The target is an SCP2 domain-containing protein from Sulfobacillus.

Target sequence: MAVFESAQALEDVLGNFFERLRSVEQAYLIHQIGGTLEFVFRNPATRIRWIPESPNAPLPFRVAYGSPTDSVLLTFEQDGDTAHRFWLGRVNLQQALARQQVVAHGPLSRAMKLIPHLDTIYPLYREYLQEIGRSDLLEVGR

Starting nanobody, numbered sequentially like the target: QVQLQESGGGLVQPGGSLRLSCAASGTDLSLYLNGWYRQAPGKERELVASINSSDRTNYAESVEGRFTISRDNVKNTLYLQMNSLKPEDTAMYYCRDFGHKSWGQGTQVTVSS

A model of the two together, with the target as the first chain:
């Protein structure tokens, strides 16, 4: 069964996790991407964007949901289940790209700059799931 | 330093209403995910309502349709409107800005005939 039963469920869990990420030190890596990063999900179908803010903004990016689409520099397409497992630290991004479990559109070399920092993010997703009362999701997709 | 001050709790009869307030300083609530937790004696804190920086809301099943979370960005204040209160809603209520780890002292809600 799908980890997220609806687009709303996915947006509530992953979108709000992305909101949490806006305040961590690693969030400034968005500026190395150089434009909007979009996550396109299937099963359930939805999309979430990280939109860079100006250098004067209090946080380095904002989170946007669904349509309409602004210009997007880099897109990652994946199933909701793959996305969940990825943030749990159970998916190697380079392998997932090679196997087309994650499909990227745009300047992929910029995505590779994120890889060295992912190990510091994975514990935050697990901690977040506990804090929102979704510890049930820690066991899913093992 | 982030400070969160909850208020508005009290004793109310079943079916009644209360409005909780959470005044924030040292943070801008509009930038983050915010939420209301509750903790009944002998139980763990549970998230009952949340609102994110895009004003999207989420509710625990036990309170959906009865509780409404909202935020006044000018006053930097988070609210929880609680209607149709039940004895099982009796708990200490806390607000939280998810960008920070600290908790306030909370405000007690007691629903009793």
């Amino acid at each position: 069964m799908a980890v997220f039963e609806s687009a709303q469920a996915l947006e509530d869990v992953l979108g709000n996790f992305f909101e949490r990420l806006r305040s961590v030190e690693q969030a400034y890596l968005i500026h190395q991407i150089g434009g909007t990063l979009e996550f396109v999900f299937r099963n359930p179908a939805t999309r979430i964007r990280w939109i860079p803010e100006s250098p004067n903004a209090p946080l380095p990016f904002r989170v946007a949901y669904g349509s309409p689409t602004d210009s997007v520099l880099l897109t990652f397409e994946q199933d909701g289940d793959t996305a969940h497992r990825f943030w749990l630290g159970r998916v190697n991004l380079q392998q997932a790209l090679a196997r087309q479990q994650v499909v990227a559109h745009g300047p992929l070399s910029r995505a590779m700059k994120l890889i060295p920092h992912l190990d510091t993010i994975y514990p935050l997703y697990r901690e977040y799931l506990q804090e929102i009362g979704r510890s049930d999701l820690l066991e899913v997709g093992r | 330093q982030v400070q969160l001050q909850e208020s508005g709790g009290g004793l109310v009869q079943p079916g009644g209403s209360l409005r909780l307030s959470c005044a924030a300083s040292g943070t801008d609530l509009s930038l983050y995910l915010n939420g209301w937790y509750r903790q009944a004696p002998g139980k763990e804190r549970e998230l009952v309502a949340s609102i994110n920086s895009s004003d999207r809301t989420n509710y625990a099943e036990s309170v959906e349709g009865r509780f409404t979370i909202s935020r006044d960005n000018v006053k930097n204040t988070l609210y929880l409107q609680m209607n149709s209160l039940k004895p099982e809603d009796t708990a200490m209520y806390y607000c939280r800005d998810f960008g920070h780890k600290s908790w306030g002292q909370g405000t007690q809600v007691t629903v009793s005939s």

All structures and outcomes here are computed predictions, and none has been tested by experiment.

## Candidate 1

What happens if the binder takes Asn58His in CDR2 and Lys101Tyr in CDR3?

Result: The prediction is essentially unchanged, and the starting design remains the running best. Tyr101 lies against target Arg20 and hydrogen-bonds to it, whereas lysine only grazed target Glu127. His58, however, loses asparagine's hydrogen bond to target Asp12. The two effects may cancel.

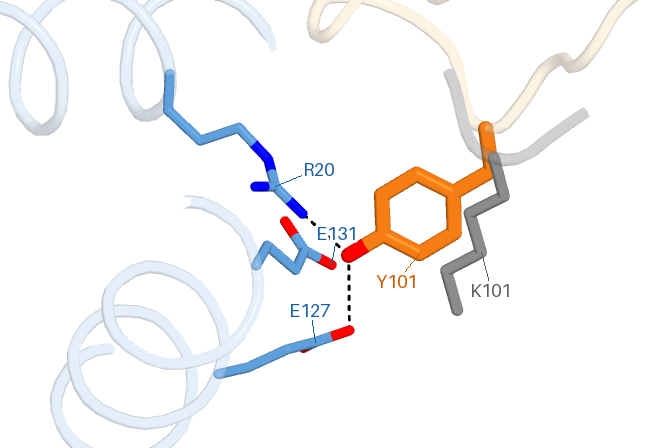
Lys101Tyr near target Arg20, Glu127 and Glu131, with the old side chain gray, the new one orange and target residues blue. The close-ups each come from a single predicted structure, whose polar contacts are dashed; only those that persist from model to model count as bonds in the text.

## Candidate 2

How does CDR2 respond to Ser54Trp with Arg56Asn?

Result: The pair brings a large predicted loss. Ser54 hydrogen-bonded to the backbone of target Val63, in a strand, while Arg56 formed a salt bridge with target Glu11 and rested on target Tyr65. No reliable pose emerges, so tryptophan's bulk and the missing charge are both suspects.

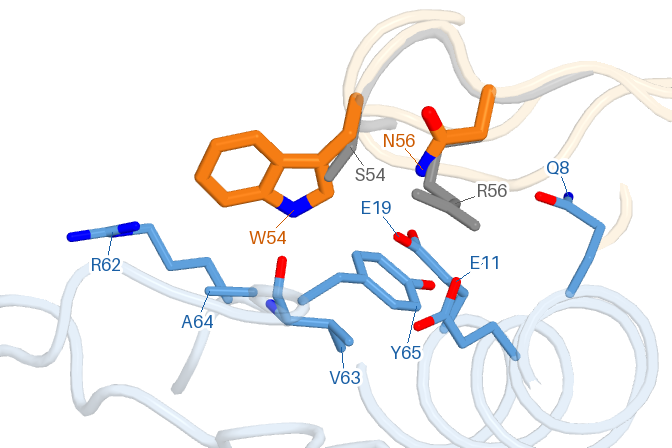
Ser54Trp and Arg56Asn laid onto the earlier pose, near target Glu11, Val63 and Tyr65.

## Candidate 3

What does Asn52Ile do on its own in CDR2?

Result: It underperforms badly in silico. Asn52 hydrogen-bonded to target Asn16 and Tyr65, linking a helix and a strand, and leaned on target Glu19. Isoleucine's side chain cannot make those bonds, which probably explains why the binder finds no dependable placement.

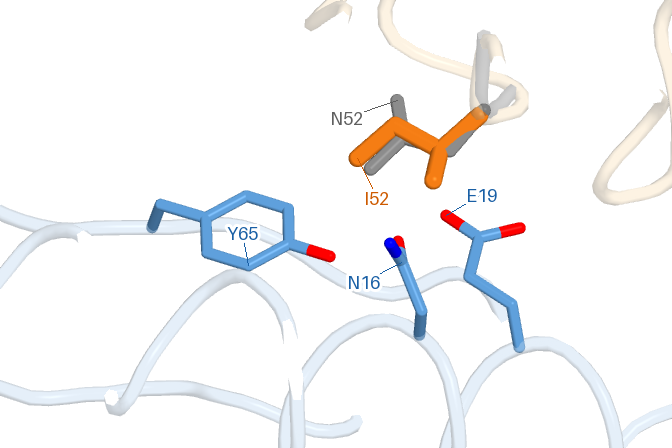
Asn52Ile laid onto the earlier pose, beside target Asn16, Glu19 and Tyr65.

## Candidate 4

What follows from two isoleucines in CDR2, Arg56Ile and Asn58Ile?

Result: The predicted loss is large. The original residues engaged target Glu11 and Asp12, an acidic stretch of helix. The binder now adopts another pose, with Ile56 against target Pro116 and His117, and Ile58 among target Leu29, Gln32, Lys113, Leu114 and His117. Hydrocarbon side chains seem poorly suited to the original charged patch.

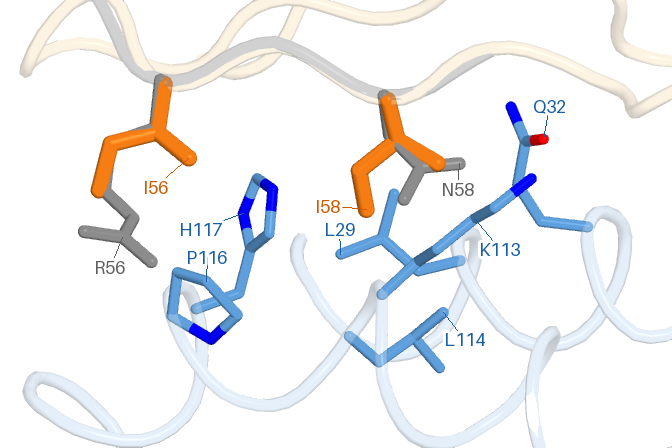
Arg56Ile and Asn58Ile, with the old binder laid onto the new pose, near target Leu29, Leu114, Pro116 and His117.

## Candidate 5

How does Asn52Gly in CDR2 fare alongside Lys101Arg in CDR3?

Result: This candidate falls far below the running best in silico, and its pose is uncertain. Glycine removes the side chain that bonded to target Asn16 and Tyr65. Since Lys101 hardly met the target and arginine keeps its charge, position 52 is the likelier cause.

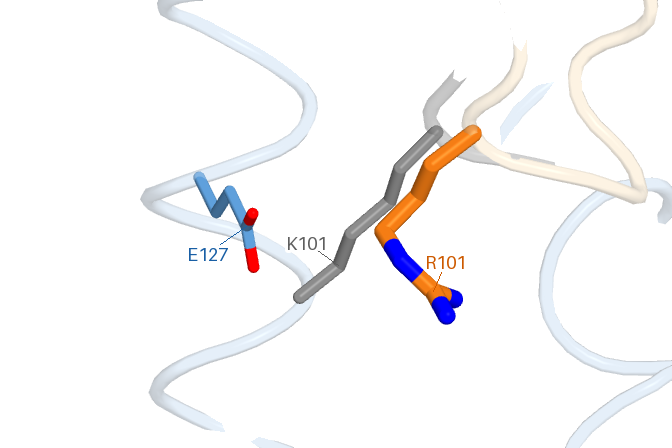
Lys101Arg laid onto the earlier pose, near target Glu127.

## Candidate 6

What comes of Phe98His and Gly99Ala, neighbors in CDR3?

Result: Together they give a predicted loss. Phe98 made hydrophobic contact with target Ile132, but His98 only brushes target Arg20 and Glu131. Ala99, like glycine, skims target Ser23, and binder Asn58 loses its hydrogen bond to target Asp12. Contacts disappear with little in return, though neither replacement is tested alone.

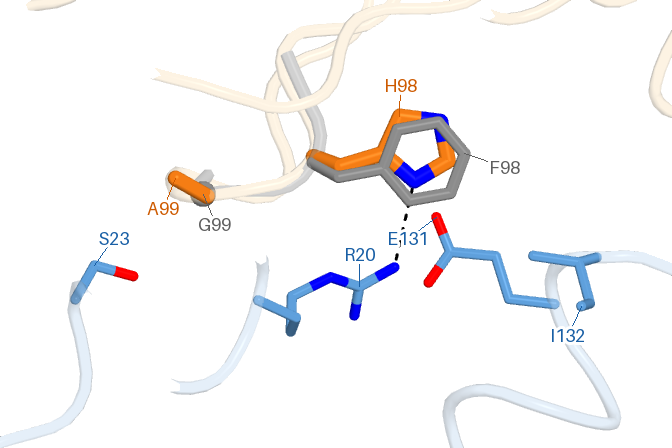
Phe98His and Gly99Ala near target Arg20, Ser23, Glu131 and Ile132.

## Candidate 7

What if Arg56Phe, in CDR2, is the only replacement?

Result: A large predicted loss follows, with no trustworthy pose. A phenyl ring could in principle lie against target Tyr65, as arginine did, but it cannot form a salt bridge with target Glu11. With candidates 2 and 4, this suggests that the positive charge matters.

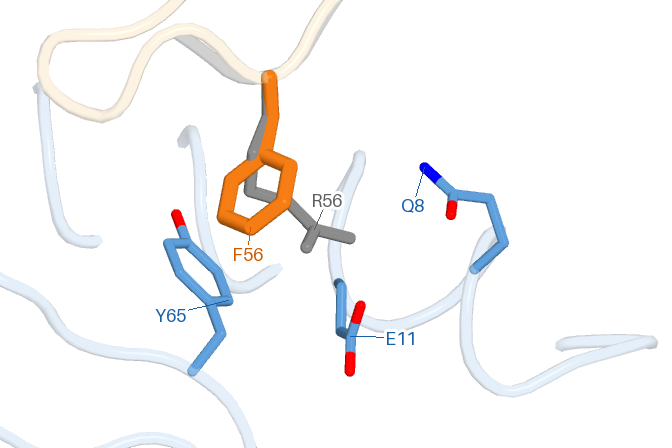
Arg56Phe laid onto the earlier pose, near target Gln8, Glu11 and Tyr65.

## Candidate 8

Where do Leu31Phe in CDR1 and Arg96Asn in CDR3 leave the design?

Result: It underperforms by a wide margin in silico. Phe31 keeps the backbone hydrogen bond to target Arg22, but of the target loop residues Pro58 and Leu59 it retains only the proline. Asn96 gives up arginine's salt bridge to target Glu131 and finds no lasting partner. Either change could be responsible.

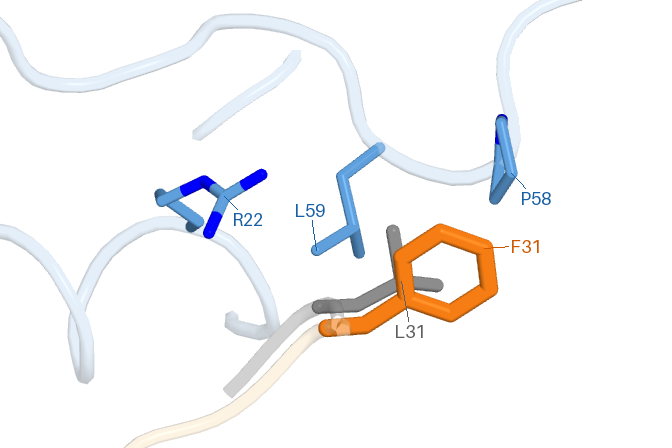
Leu31Phe beside target Arg22, Pro58 and Leu59.

## Candidate 9

What is the effect of Gly99Asn in CDR3?

Result: The prediction stays about level, so the running best stands. Asn99 hydrogen-bonds to target Ser23, which glycine scarcely reached. Such a bond may do little more than replace one to water.

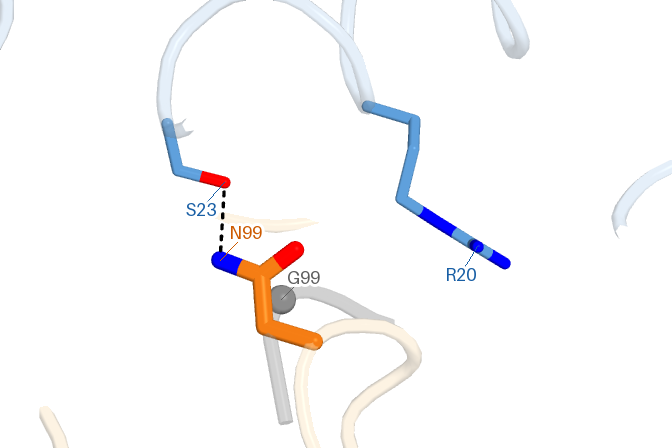
Gly99Asn near target Arg20 and Ser23.

## Candidate 10

How does CDR1 fare with Leu31Ala and Tyr32Thr?

Result: The outcome is a predicted loss. Ala31 preserves the backbone bond to target Arg22 but no longer reaches target Pro58 or Leu59. Thr32 gives up tyrosine's contact with that same leucine and merely grazes target Ser23. The smaller side chains apparently leave this hydrophobic loop uncovered.

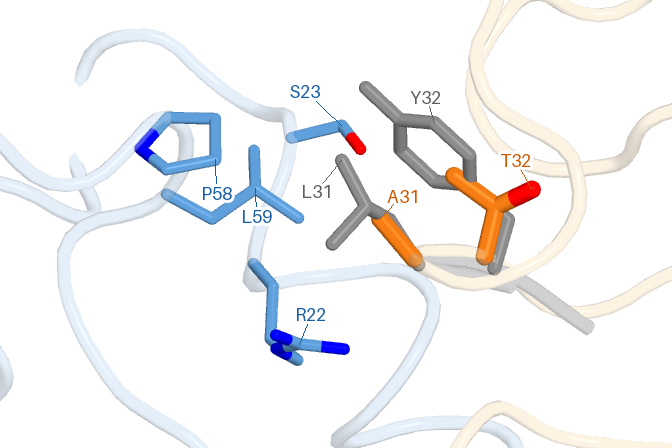
Leu31Ala and Tyr32Thr near target Arg22, Ser23, Pro58 and Leu59.

## Candidate 11

What do Asn52Ser and Asp55Gly do in CDR2?

Result: They produce a large predicted loss and no credible pose. Asp55 had no stable target contact, although glycine could loosen the loop. Serine is polar but probably too short to bridge target Asn16 and Tyr65 as asparagine did, consistent with the other replacements at position 52.

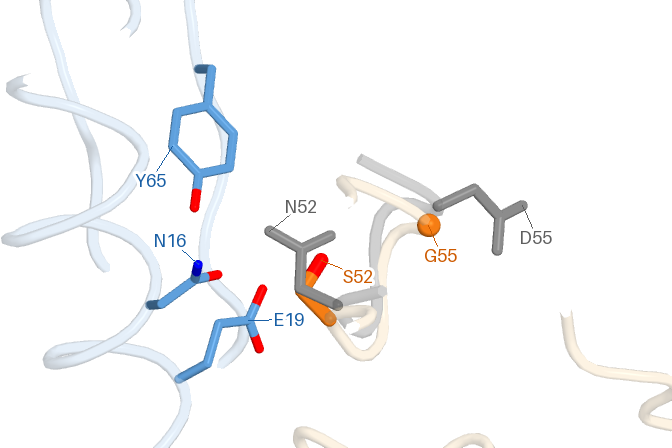
Asn52Ser and Asp55Gly with target Asn16, Glu19 and Tyr65.

## Candidate 12

What happens with Leu31Val in CDR1 and Phe98Ser in CDR3?

Result: This candidate outperforms the start in silico and becomes the running best. Val31 keeps leucine's contacts with target Arg22, Pro58 and Leu59. Ser98 leaves target Ile132 and lightly meets target Glu19, Arg20 and Ser23.

Elsewhere, binder Leu33 settles against target Arg20, and framework Tyr37 now lies against target Glu131, hydrogen-bonding to its side chain instead of its backbone. Binder Asn58 loses its bond to target Asp12. The smaller residues may let the surfaces fit more closely, but neither can be credited alone.

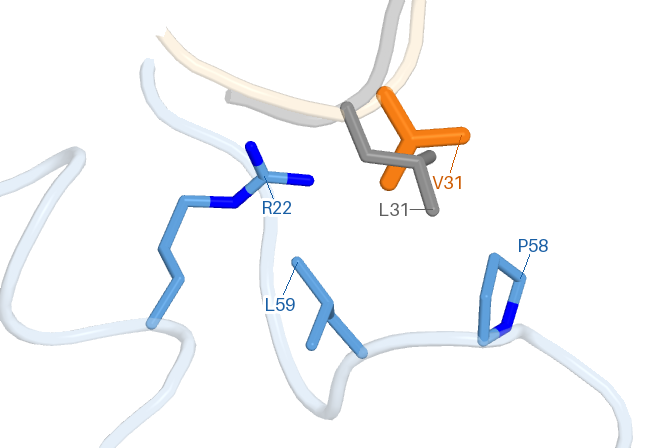
Leu31Val beside target Arg22, Pro58 and Leu59.

## Candidate 13

On this new background, what comes of Val31Ala in CDR1 and Ser50Arg in CDR2?

Result: The predicted loss is severe, and the binder has no reliable placement. Alanine probably gives up target Pro58 and Leu59, as in candidate 10. Ser50 only brushed target Asn16, and a long arginine may crowd that spot.

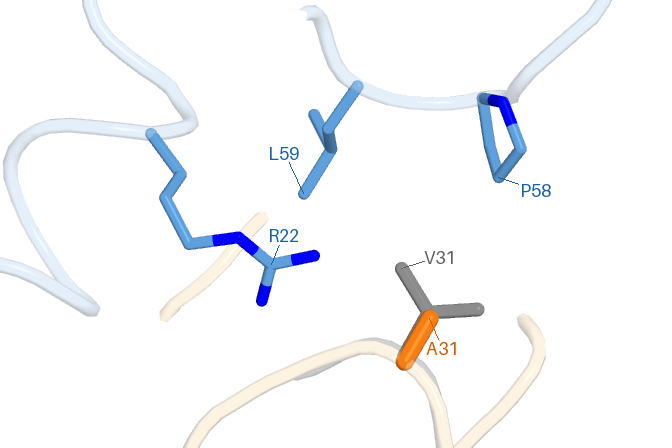
Val31Ala laid onto the earlier pose, beside target Arg22, Pro58 and Leu59.

## Candidate 14

How do Ser98Asp and Lys101Arg play out in CDR3?

Result: They bring a predicted gain, and both join the running best. Asp98 turns serine's faint contact with target Arg20 into a salt bridge. Arg101 forms another with target Glu131, where lysine had no steady partner.

Each also sits near a like charge, Asp98 by target Glu131 and Arg101 by target Arg20, and the contacts that binder Leu33 and Tyr37 gained in candidate 12 disappear. The paired salt bridges apparently outweigh these costs.

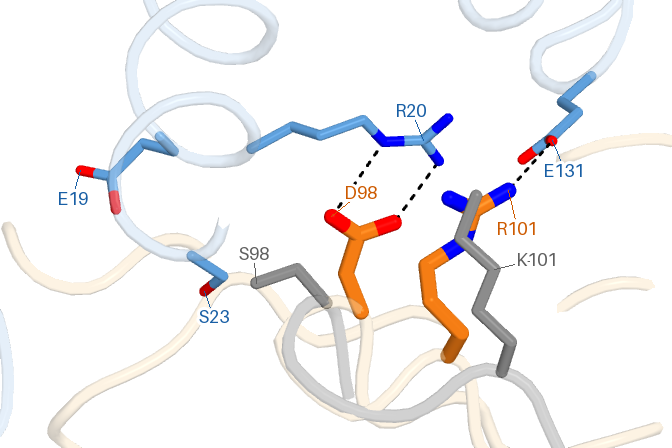
Ser98Asp and Lys101Arg near target Glu19, Arg20, Ser23 and Glu131.

## Candidate 15

What does Arg96Gln do by itself in CDR3?

Result: It outperforms the running best in silico and is carried forward. Arg96 had a salt bridge to target Glu131 but lay close to the positive target Arg20. Neutral Gln96 touches both only lightly, and binder Tyr37 again rests against target Glu131.

With binder Arg101 now supplying a bridge, a second arginine may have cost more in repulsion than it returned. Candidate 8 also neutralized position 96, but it lacked Arg101 and carried Phe31.

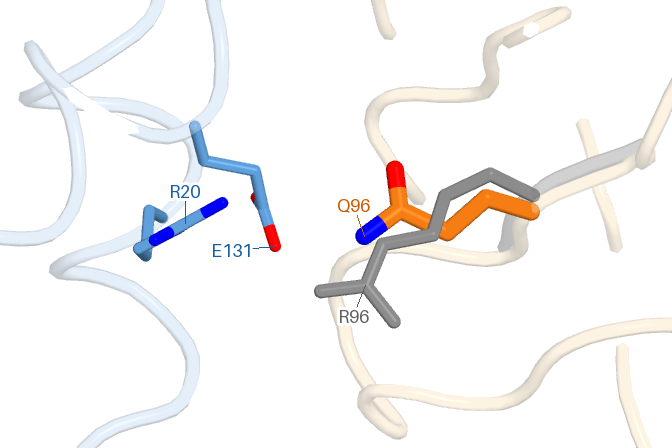
Arg96Gln near target Arg20 and Glu131.

## Candidate 16

What follows from Val31Ile in CDR1 and Ser54Asp in CDR2?

Result: The pair underperforms heavily in silico. Ile31 keeps all of valine's contacts, whereas Asp54 loses the hydrogen bond to the backbone of target Val63. That points toward position 54, perhaps because aspartate normally cannot donate a hydrogen bond as serine can.

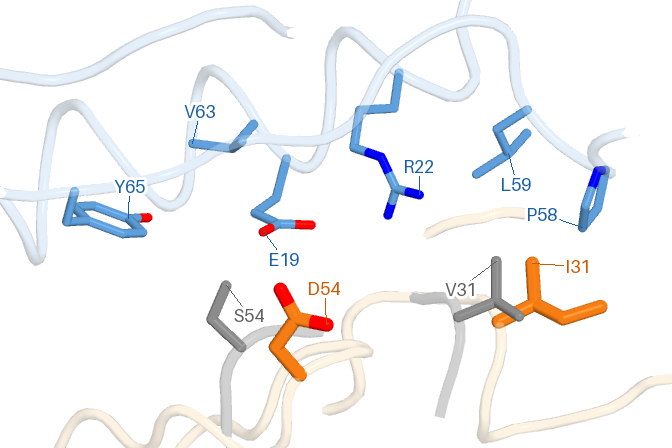
Val31Ile and Ser54Asp near target Glu19, Arg22, Pro58, Leu59, Val63 and Tyr65.

## What the predictions favor

The overall best is candidate 15, a large predicted gain over the start with a confidently modelled interface. It carries Leu31Val, Arg96Gln, Phe98Asp and Lys101Arg.

Final sequence: QVQLQESGGGLVQPGGSLRLSCAASGTDLSVYLNGWYRQAPGKERELVASINSSDRTNYAESVEGRFTISRDNVKNTLYLQMNSLKPEDTAMYYCQDDGHRSWGQGTQVTVSS

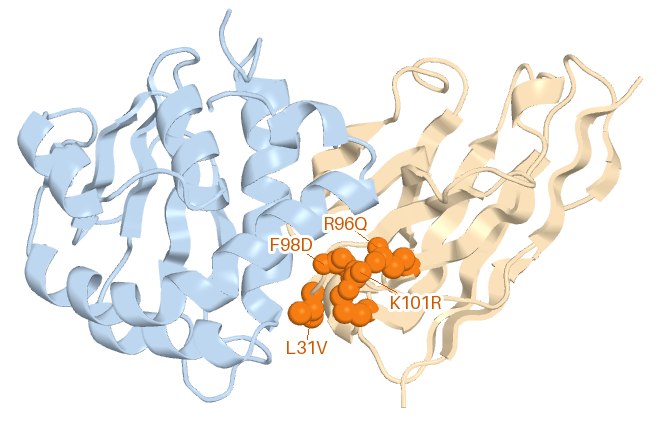
The final complex, with the target pale blue, the binder pale orange and side chains that differ from the start as orange spheres.

The predictions favor keeping CDR2's polar core: Asn52 bridging target Asn16 and Tyr65, Ser54 bonding to the backbone of target Val63, and Arg56 pairing with target Glu11. Binder Ser53, never varied, bonds to target Glu19 and Arg22. In CDR1, a medium aliphatic residue at 31 and Tyr32 cover target Pro58 and Leu59, while framework Tyr37 and Leu47 meet target Glu131 and Ile132.

In CDR3, the predictions favor complementary charges, Asp98 for target Arg20 and Arg101 for target Glu131, with a neutral Gln96 once that pair is present. They argue against hydrophobic replacements in CDR2's polar core, against shrinking the CDR1 contacts too far, and against surplus positive charge beside target Arg20.